# Minibinder design against a Thermotogales rubrerythrin-domain protein

This site asks one small binder to cover a long, mostly helical surface where aromatic and aliphatic side chains lie among acidic and basic ones. The chemical problem is to bury the greasy patches without stranding the charges beside them. The target is a rubrerythrin diiron-binding domain-containing protein from Thermotogales, and the binder has 81 residues and two helices.

Target sequence: MEKVIGILRFALMREIEGREFYKEKAKKVSSKEIKALLEGLAYMEEDHVKFIENLMKKVENNVEVTLDDAQQAIVRTDFFEGREKSEMVNGSLDQMANDLAILRMAYLIEEDFEKFYKESAEKVPDPEMKKILNLLGTWENSHKKALEEAYEEAKRNYWSQQGFEPLF

Starting binder: MKKKKKEELIEELKEEYKELKKKAWKQFKKDREEAYEEYEKNGPEAGMKLYKKKIKKNLDILGELQLEAPRKIQKILFADN

Folding the sequences together gives this model.
Amino acid sequence: MEKVIGILRFALMREIEGREFYKEKAKKVSSKEIKALLEGLAYMEEDHVKFIENLMKKVENNVEVTLDDAQQAIVRTDFFEGREKSEMVNGSLDQMANDLAILRMAYLIEEDFEKFYKESAEKVPDPEMKKILNLLGTWENSHKKALEEAYEEAKRNYWSQQGFEPLF
Amino acid sequence: MKKKKKEELIEELKEEYKELKKKAWKQFKKDREEAYEEYEKNGPEAGMKLYKKKIKKNLDILGELQLEAPRKIQKILFADN
Repeated sequence: MEKVIGILRFALMREIEGREFYKEKAKKVSSKEIKALLEGLAYMEEDHVKFIENLMKKVENNVEVTLDDAQQAIVRTDFFEGREKSEMVNGSLDQMANDLAILRMAYLIEEDFEKFYKESAEKVPDPEMKKILNLLGTWENSHKKALEEAYEEAKRNYWSQQGFEPLF
Repeated sequence: MKKKKKEELIEELKEEYKELKKKAWKQFKKDREEAYEEYEKNGPEAGMKLYKKKIKKNLDILGELQLEAPRKIQKILFADN
């Protein structure tokens, strides 16, 4: 009980920090596509915050938690497929290199989130809470994959407009 | 600059930045473990305070390395010789 609340409280604070990181960096990227990705991630992290707050209330009130509590968030993970797509608007080479750095930093944050949730699931005895924590880890894995795809595309664009295959 | 010389410089830079990123990543993981230990010992607020302090610095270092490496390689590729 107390271990679960501690995990959820730490997770909540991590999700808030991640949301703020995405909101801040979205203002600093040059690509409209990358900006939209980061803004979407900030929006999804806000949904995670609300979900975790509700979980904490249920645990604190000895209300049973189930995977159904998380079902809506899974559906929202597919939210980006219907998002507006626009042609990539590239800045200068320096601006594009900055976009690469931001995407890499974001990737590392999501990898850390995924690891935290999956390791936390190992520490809780309740089977339903374990499933919920693993599901949260799966959600962060999907964010990580989206960021890796965006990074690889941005890397190809940076080098190909100079006539090269990616060199770093 | 000759093509072979450029290739040698680029490979040296790639190895240098690979090692720098590896060291920074290792420190990131160590600092993360410290923050998790602080959280378990003194609670989520204490853990998060330490996490923000140490991880922000480590992310900035990793971001700077990722920013600088392609820029330096680009400069070697287009160096006039």

All structures and binding outcomes here are predictions, untested by experiment. Each variant is made from and compared with the working design, the best so far, which is initially the starting binder. Mutations are always in the binder.

## The end of helix 2 and the helix 1 aromatics

In R71→K + Q74→K, the original arginine forms a salt bridge with target D94, and the glutamine grazes target L93, Y158 and Q162. The pair is predicted to diminish binding greatly. K74 rests on L93, but K71 hardly reaches D94. Losing the salt bridge may matter, though either lysine could be responsible.

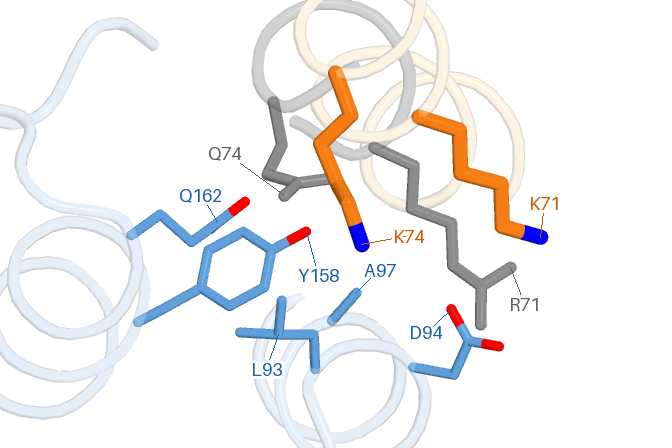
R71→K + Q74→K near target L93, D94, Y158 and Q162, with old side chains gray, new ones orange and target residues blue. In every panel, a dashed line is a polar contact in that particular model; the text follows the consensus of the predictions, so the two can differ.

A69→S + I73→R replaces an alanine lying against target F168 and an isoleucine contacting target W159, L167 and F168. It scores far below the working design. The binder cannot be placed reliably, so there are no new contacts to read. A hydroxyl and a charge are plausibly poor partners for this hydrophobic patch.

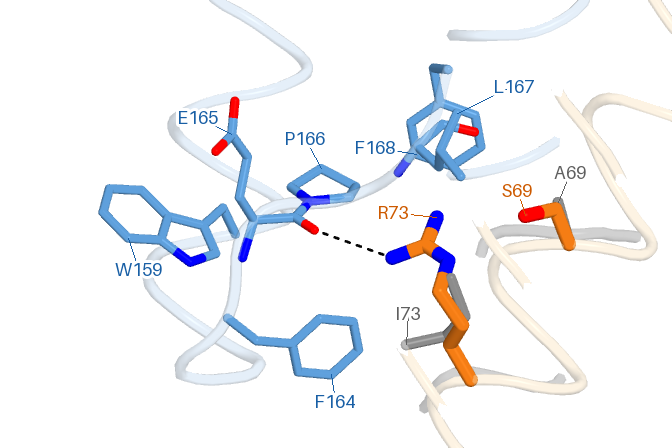
A69→S + I73→R beside target W159, L167 and F168.

W25→F + Y39→L + Q74→F spans both helices. W25 lies on target L108 and E111, Y39 covers target G6, I7 and F10 and hydrogen-bonds to the I7 backbone, and Q74 makes only glancing contacts. The combination is expected to hurt binding. F25 keeps only L108, L39 sits on target F10 and F116 without the hydrogen bond, and F74 meets target Y158, W159, Q162 and F164. The added aromatic packing apparently fails to offset a cost elsewhere.

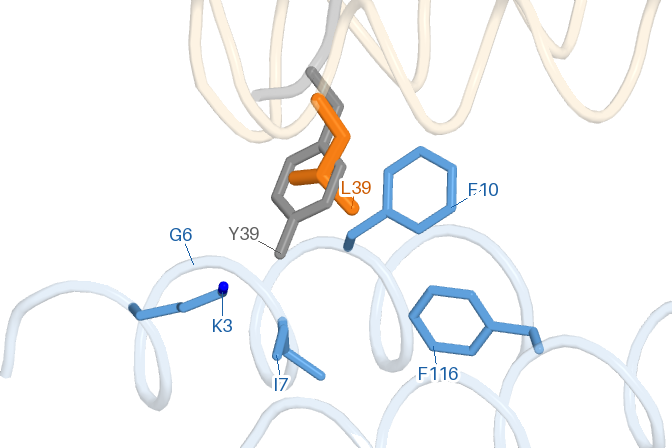
Y39→L near target G6, I7, F10 and F116.

## Along helix 2

P44→K + L59→I + R71→M alters a proline seated on target G6, R9, F10 and M13, a leucine on target M105, L108 and I109, and the arginine paired with target D94. It is predicted to be severely damaging. No dependable binding arrangement emerges. Placing lysine near R9 and removing the charge opposite D94 are both possible causes.

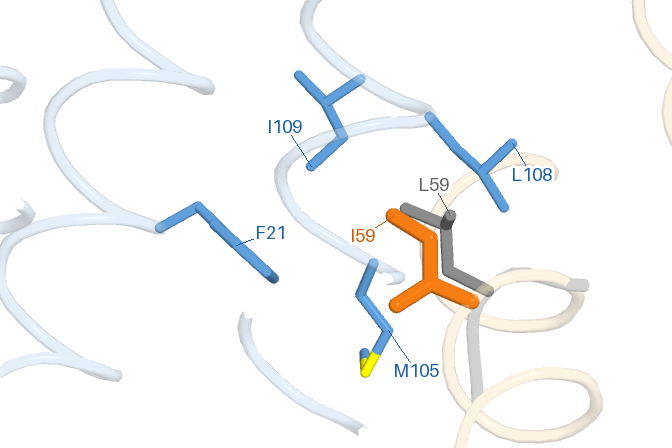
L59→I near target M105, L108 and I109, with the variant laid onto the earlier design's pose.

In D60→S + L67→V + F78→I, the original residues respectively brush target M105, cover target A97 and N98, and lean on target F164. This variant scores below the working design. V67 retains only A97, and neither S60 nor I78 holds a lasting contact. The smaller side chains probably leave too much surface uncovered.

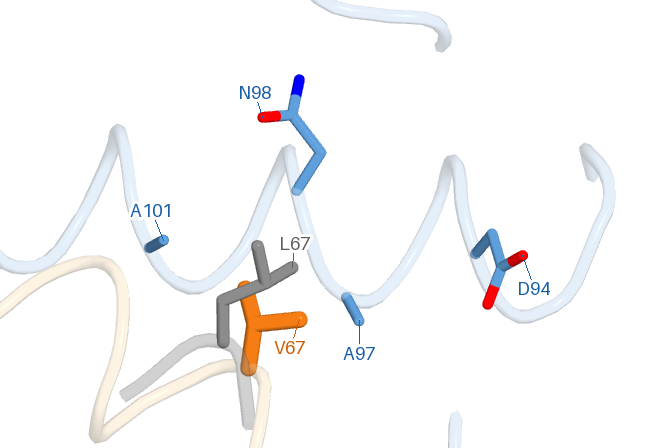
L67→V beside target A97 and N98.

L59→I + Q66→E + I73→A changes the leucine on target M105, L108 and I109 and the isoleucine on target W159, L167 and F168. Between them, Q66 contacts target A101 and hydrogen-bonds to target Y151. The set is predicted to boost binding and becomes the working design. I59 gives up I109 and A73 gives up L167, while E66 keeps the hydrogen bond and adds contact with target R104. Binder I10 now reaches L167, and binder L13 and K14 replace Y17 and K21 against F168. An acid near R104 and extra room for the target's tail could both help, but no mutation is isolated.

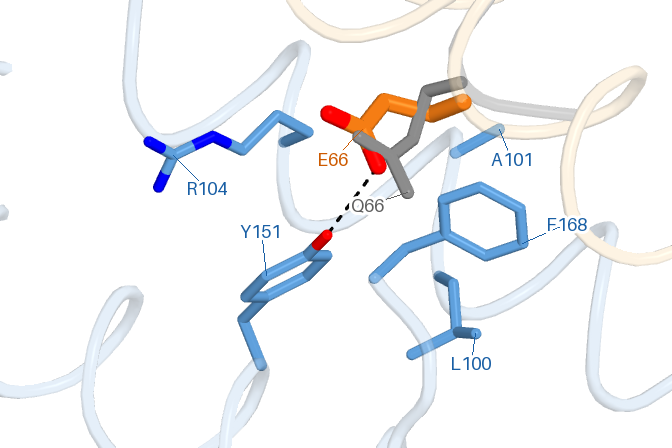
Q66→E among target A101, R104 and Y151.

## Opposite target Y151 and F116

E66→N + Q74→K replaces the glutamate that touches target A101 and R104 and bonds to Y151, along with a glutamine now resting on target L93. A large drop in binding is predicted. N66 keeps A101 and R104 but loses Y151, probably because it is too short, and K74 only skims L93 and target Q162. Both variants containing K74 fare badly, so it too is suspect.

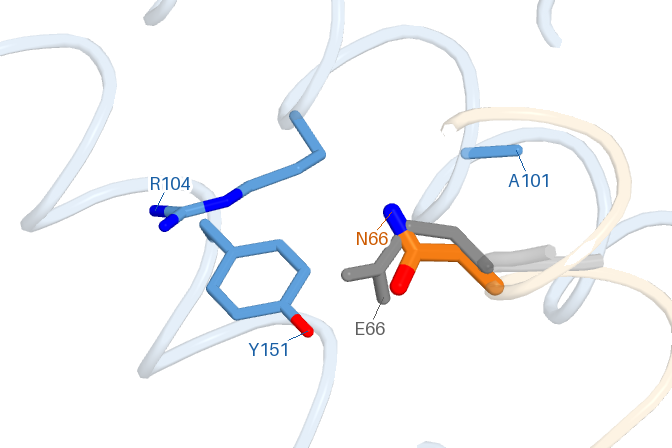
E66→N near target A101, R104 and Y151.

Y36→W + E66→Q + A69→F involves a well-connected tyrosine: Y36 contacts target F10, R14, K115 and F116, and hydrogen-bonds to R14 and to both the side chain and backbone of target D112. E66 bonds to target Y151, and A69 touches target F168. The variant is predicted to be very harmful. W36 lies against target F116, S120 and K123 without those hydrogen bonds. Q66 preserves the glutamate's contacts, while F69 adds target L167 as binder L13 and A73 lose F168. The lost tyrosine bonds and crowding at the tail are both plausible costs.

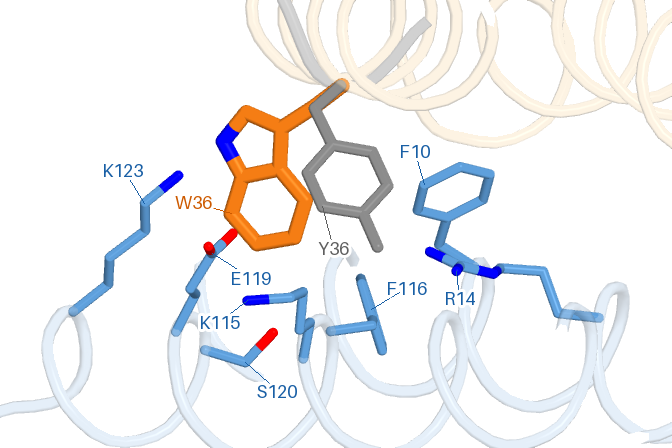
Y36→W near target F10, R14, F116, S120 and K123.

F28→S + E66→A removes a ring that grazes target L108, E111 and D112, and the acid beside target R104 and Y151. It scores well below the working design. The binder shifts: S28 hydrogen-bonds to D112, A66 touches R104 and target M105, and binder R32 loses its salt bridge to E111. One new hydrogen bond seems poor compensation for the Y151 bond and the original seating.

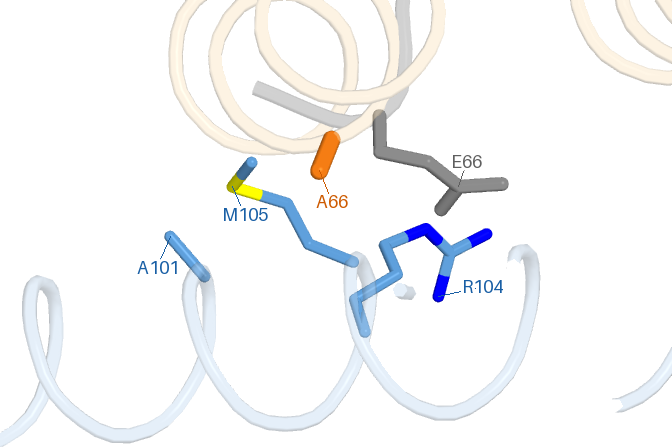
E66→A near target A101, R104 and M105, with the old binder laid onto the new pose.

## The target's tail and the surface around F10

L77→I reshapes a side chain lying on target F164 and L167. The swap is predicted to be tolerated, with essentially no change, and is not kept. I77 holds only F164, and binder F78 loses target Q162 and F164, while binder Q74 gains a hydrogen bond to target Y158. These changes may roughly cancel.

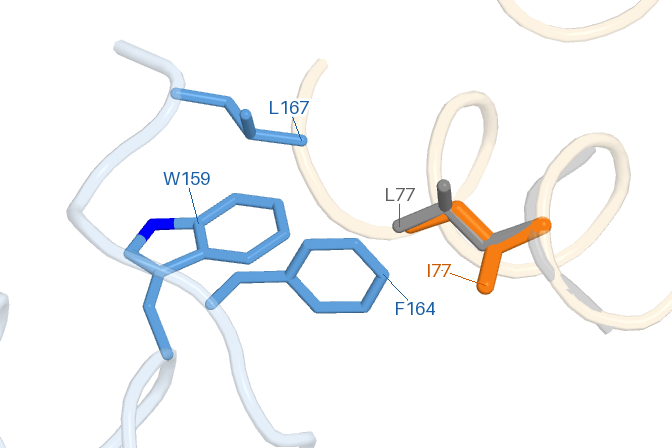
L77→I beside target F164 and L167.

Y36→R exchanges only the tyrosine that packs against target F10 and F116 and bonds to target R14 and D112. It is expected to hurt binding badly. R36 forms a salt bridge with target E119 but sits near the like charge of target K123. The bridges from binder R32 to target E111 and binder E45 to target R9 also disappear. This single mutation suggests that an ion pair cannot replace the tyrosine's combination of ring and hydroxyl.

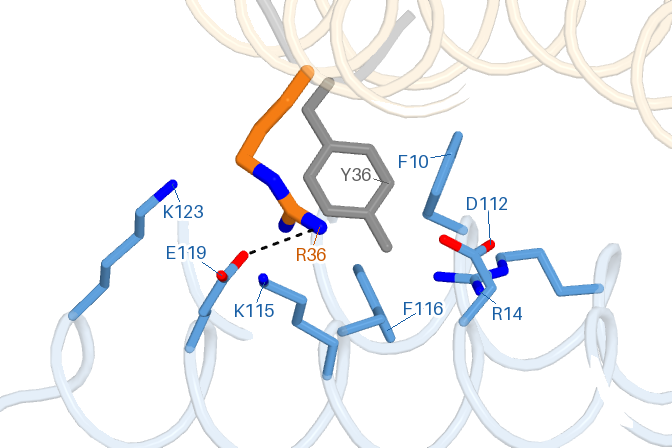
Y36→R among target F10, D112, F116, E119 and K123.

E66→A + P70→V changes the glutamate bonded to target Y151 and a proline that contacts target Y158 and W159, with a backbone hydrogen bond to Y158. The pair is predicted to be strongly damaging. V70 extends its packing to target A97 and F168 but lacks the backbone bond, and A66 has no stable partner. Losing the interactions at 66 is the likelier cause, since the other A66 variant also suffers.

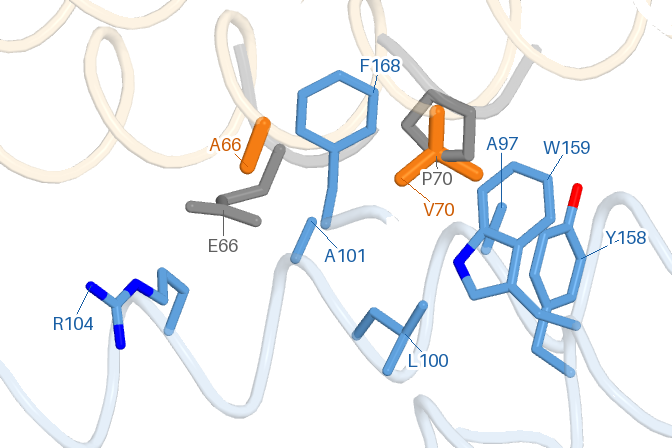
E66→A + P70→V near target A97, R104, Y158, W159 and F168.

Y36→D + E40→D + E66→V shortens the tyrosine bonded to target D112, the glutamate paired with target K123, and the glutamate bonded to target Y151. It scores far below the working design. D36 scarcely meets target F10, D40 loses its partner, and V66 touches only target A101. Lost reach probably contributes, though the three effects cannot be separated.

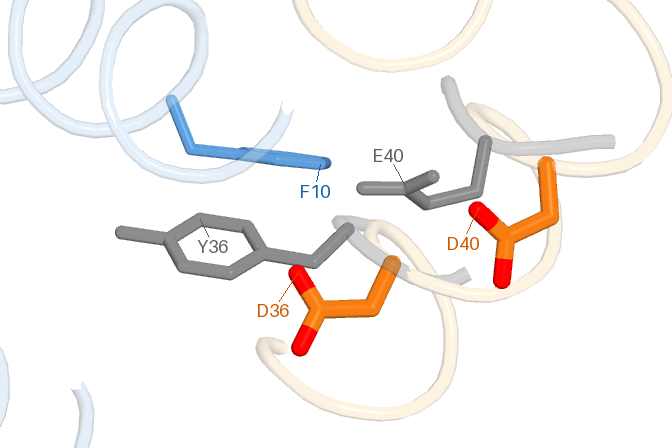
Y36→D + E40→D near target F10, with the old binder laid onto the new pose.

## The aromatic patches at either end

P70→L by itself replaces the proline against target Y158 and W159. It is predicted to be advantageous and is carried forward. L70 keeps both contacts and the backbone bond to Y158, and adds target A97, L100 and F168. Binder Y17 regains F168, although a few contacts elsewhere lapse. Leucine probably fills this hydrophobic hollow more fully, and it also suits a helix better than proline.

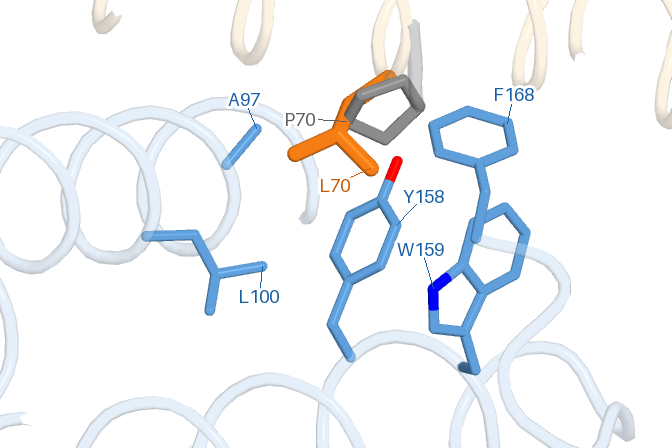
P70→L among target A97, L100, Y158, W159 and F168.

Y39→L + N58→D changes a tyrosine on target G6, I7 and F10 and an asparagine with no consistent target partner. The pair is expected to help binding and joins the working design. L39 contacts target F10 and F116, while D58 still has no partner. Leucine may fit well against the two rings, but it also appears in an earlier variant that scores lower, and an indirect contribution from D58 remains possible.

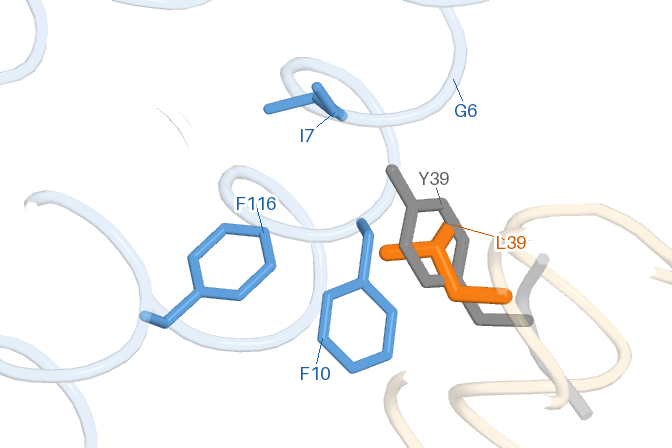
Y39→L beside target G6, I7, F10 and F116.

Y17→W enlarges a binder ring resting on target F168. It is predicted to be harmless, scoring about level, and is not adopted. W17 contacts the same residue, so the larger ring seems to add little.

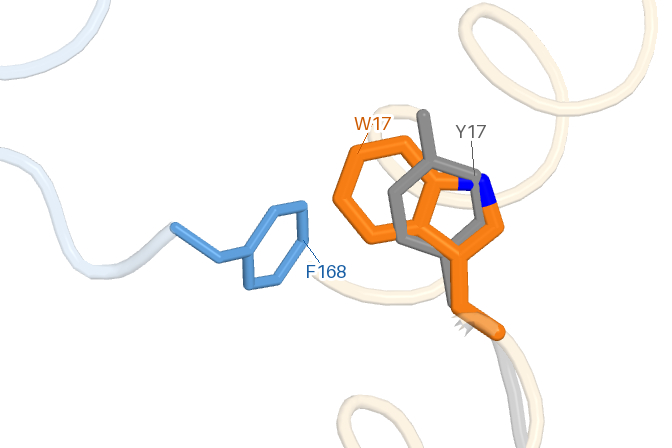
Y17→W beside target F168.

## What the target wants

The best design carries Y39→L + N58→D + L59→I + Q66→E + P70→L + I73→A. It scores far above the starting binder, and its interface is predicted with confidence.

Final binder: MKKKKKEELIEELKEEYKELKKKAWKQFKKDREEAYEELEKNGPEAGMKLYKKKIKKDIDILGELELEALRKAQKILFADN

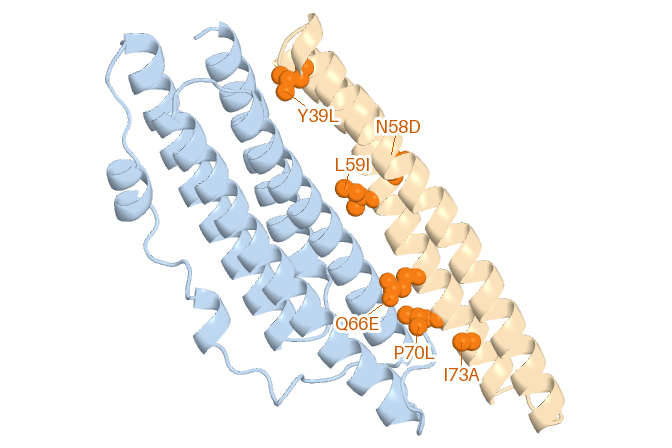
The final complex, with the target pale blue, the binder pale orange and side chains that differ from the start as orange spheres.

The predictions favor hydrophobic packing at both ends of the site, supported by polar side chains long enough to reach their partners. The clearest evidence comes from single mutations. Binder position 36 favors tyrosine, with its ring on target F10 and F116 and its hydroxyl bonded to D112. Position 70 favors leucine, filling the hollow lined by target A97, L100, Y158, W159 and F168.

Evidence from combined mutations supports glutamate at 66, which in the final model bonds to target Y151 and forms a salt bridge with R104. It also supports leucine at 39 and 67, and alanines at 69 and 73 beside target F168. Binder I59 and L62 cover target L108 in the middle of the site. Salt bridges join binder R32 to target E111 and D112, E40 to K123, E45 to R9, K52 and K56 to E17, and R71 to D94, though none is tested alone. Positions 17 and 77 accept the similar side chains tried.

The predictions argue against replacing Y36 and, less directly, against shortening the side chain at 66, replacing R71, placing lysine at 74, or putting polar groups at 69 and 73 against the target's hydrophobic tail.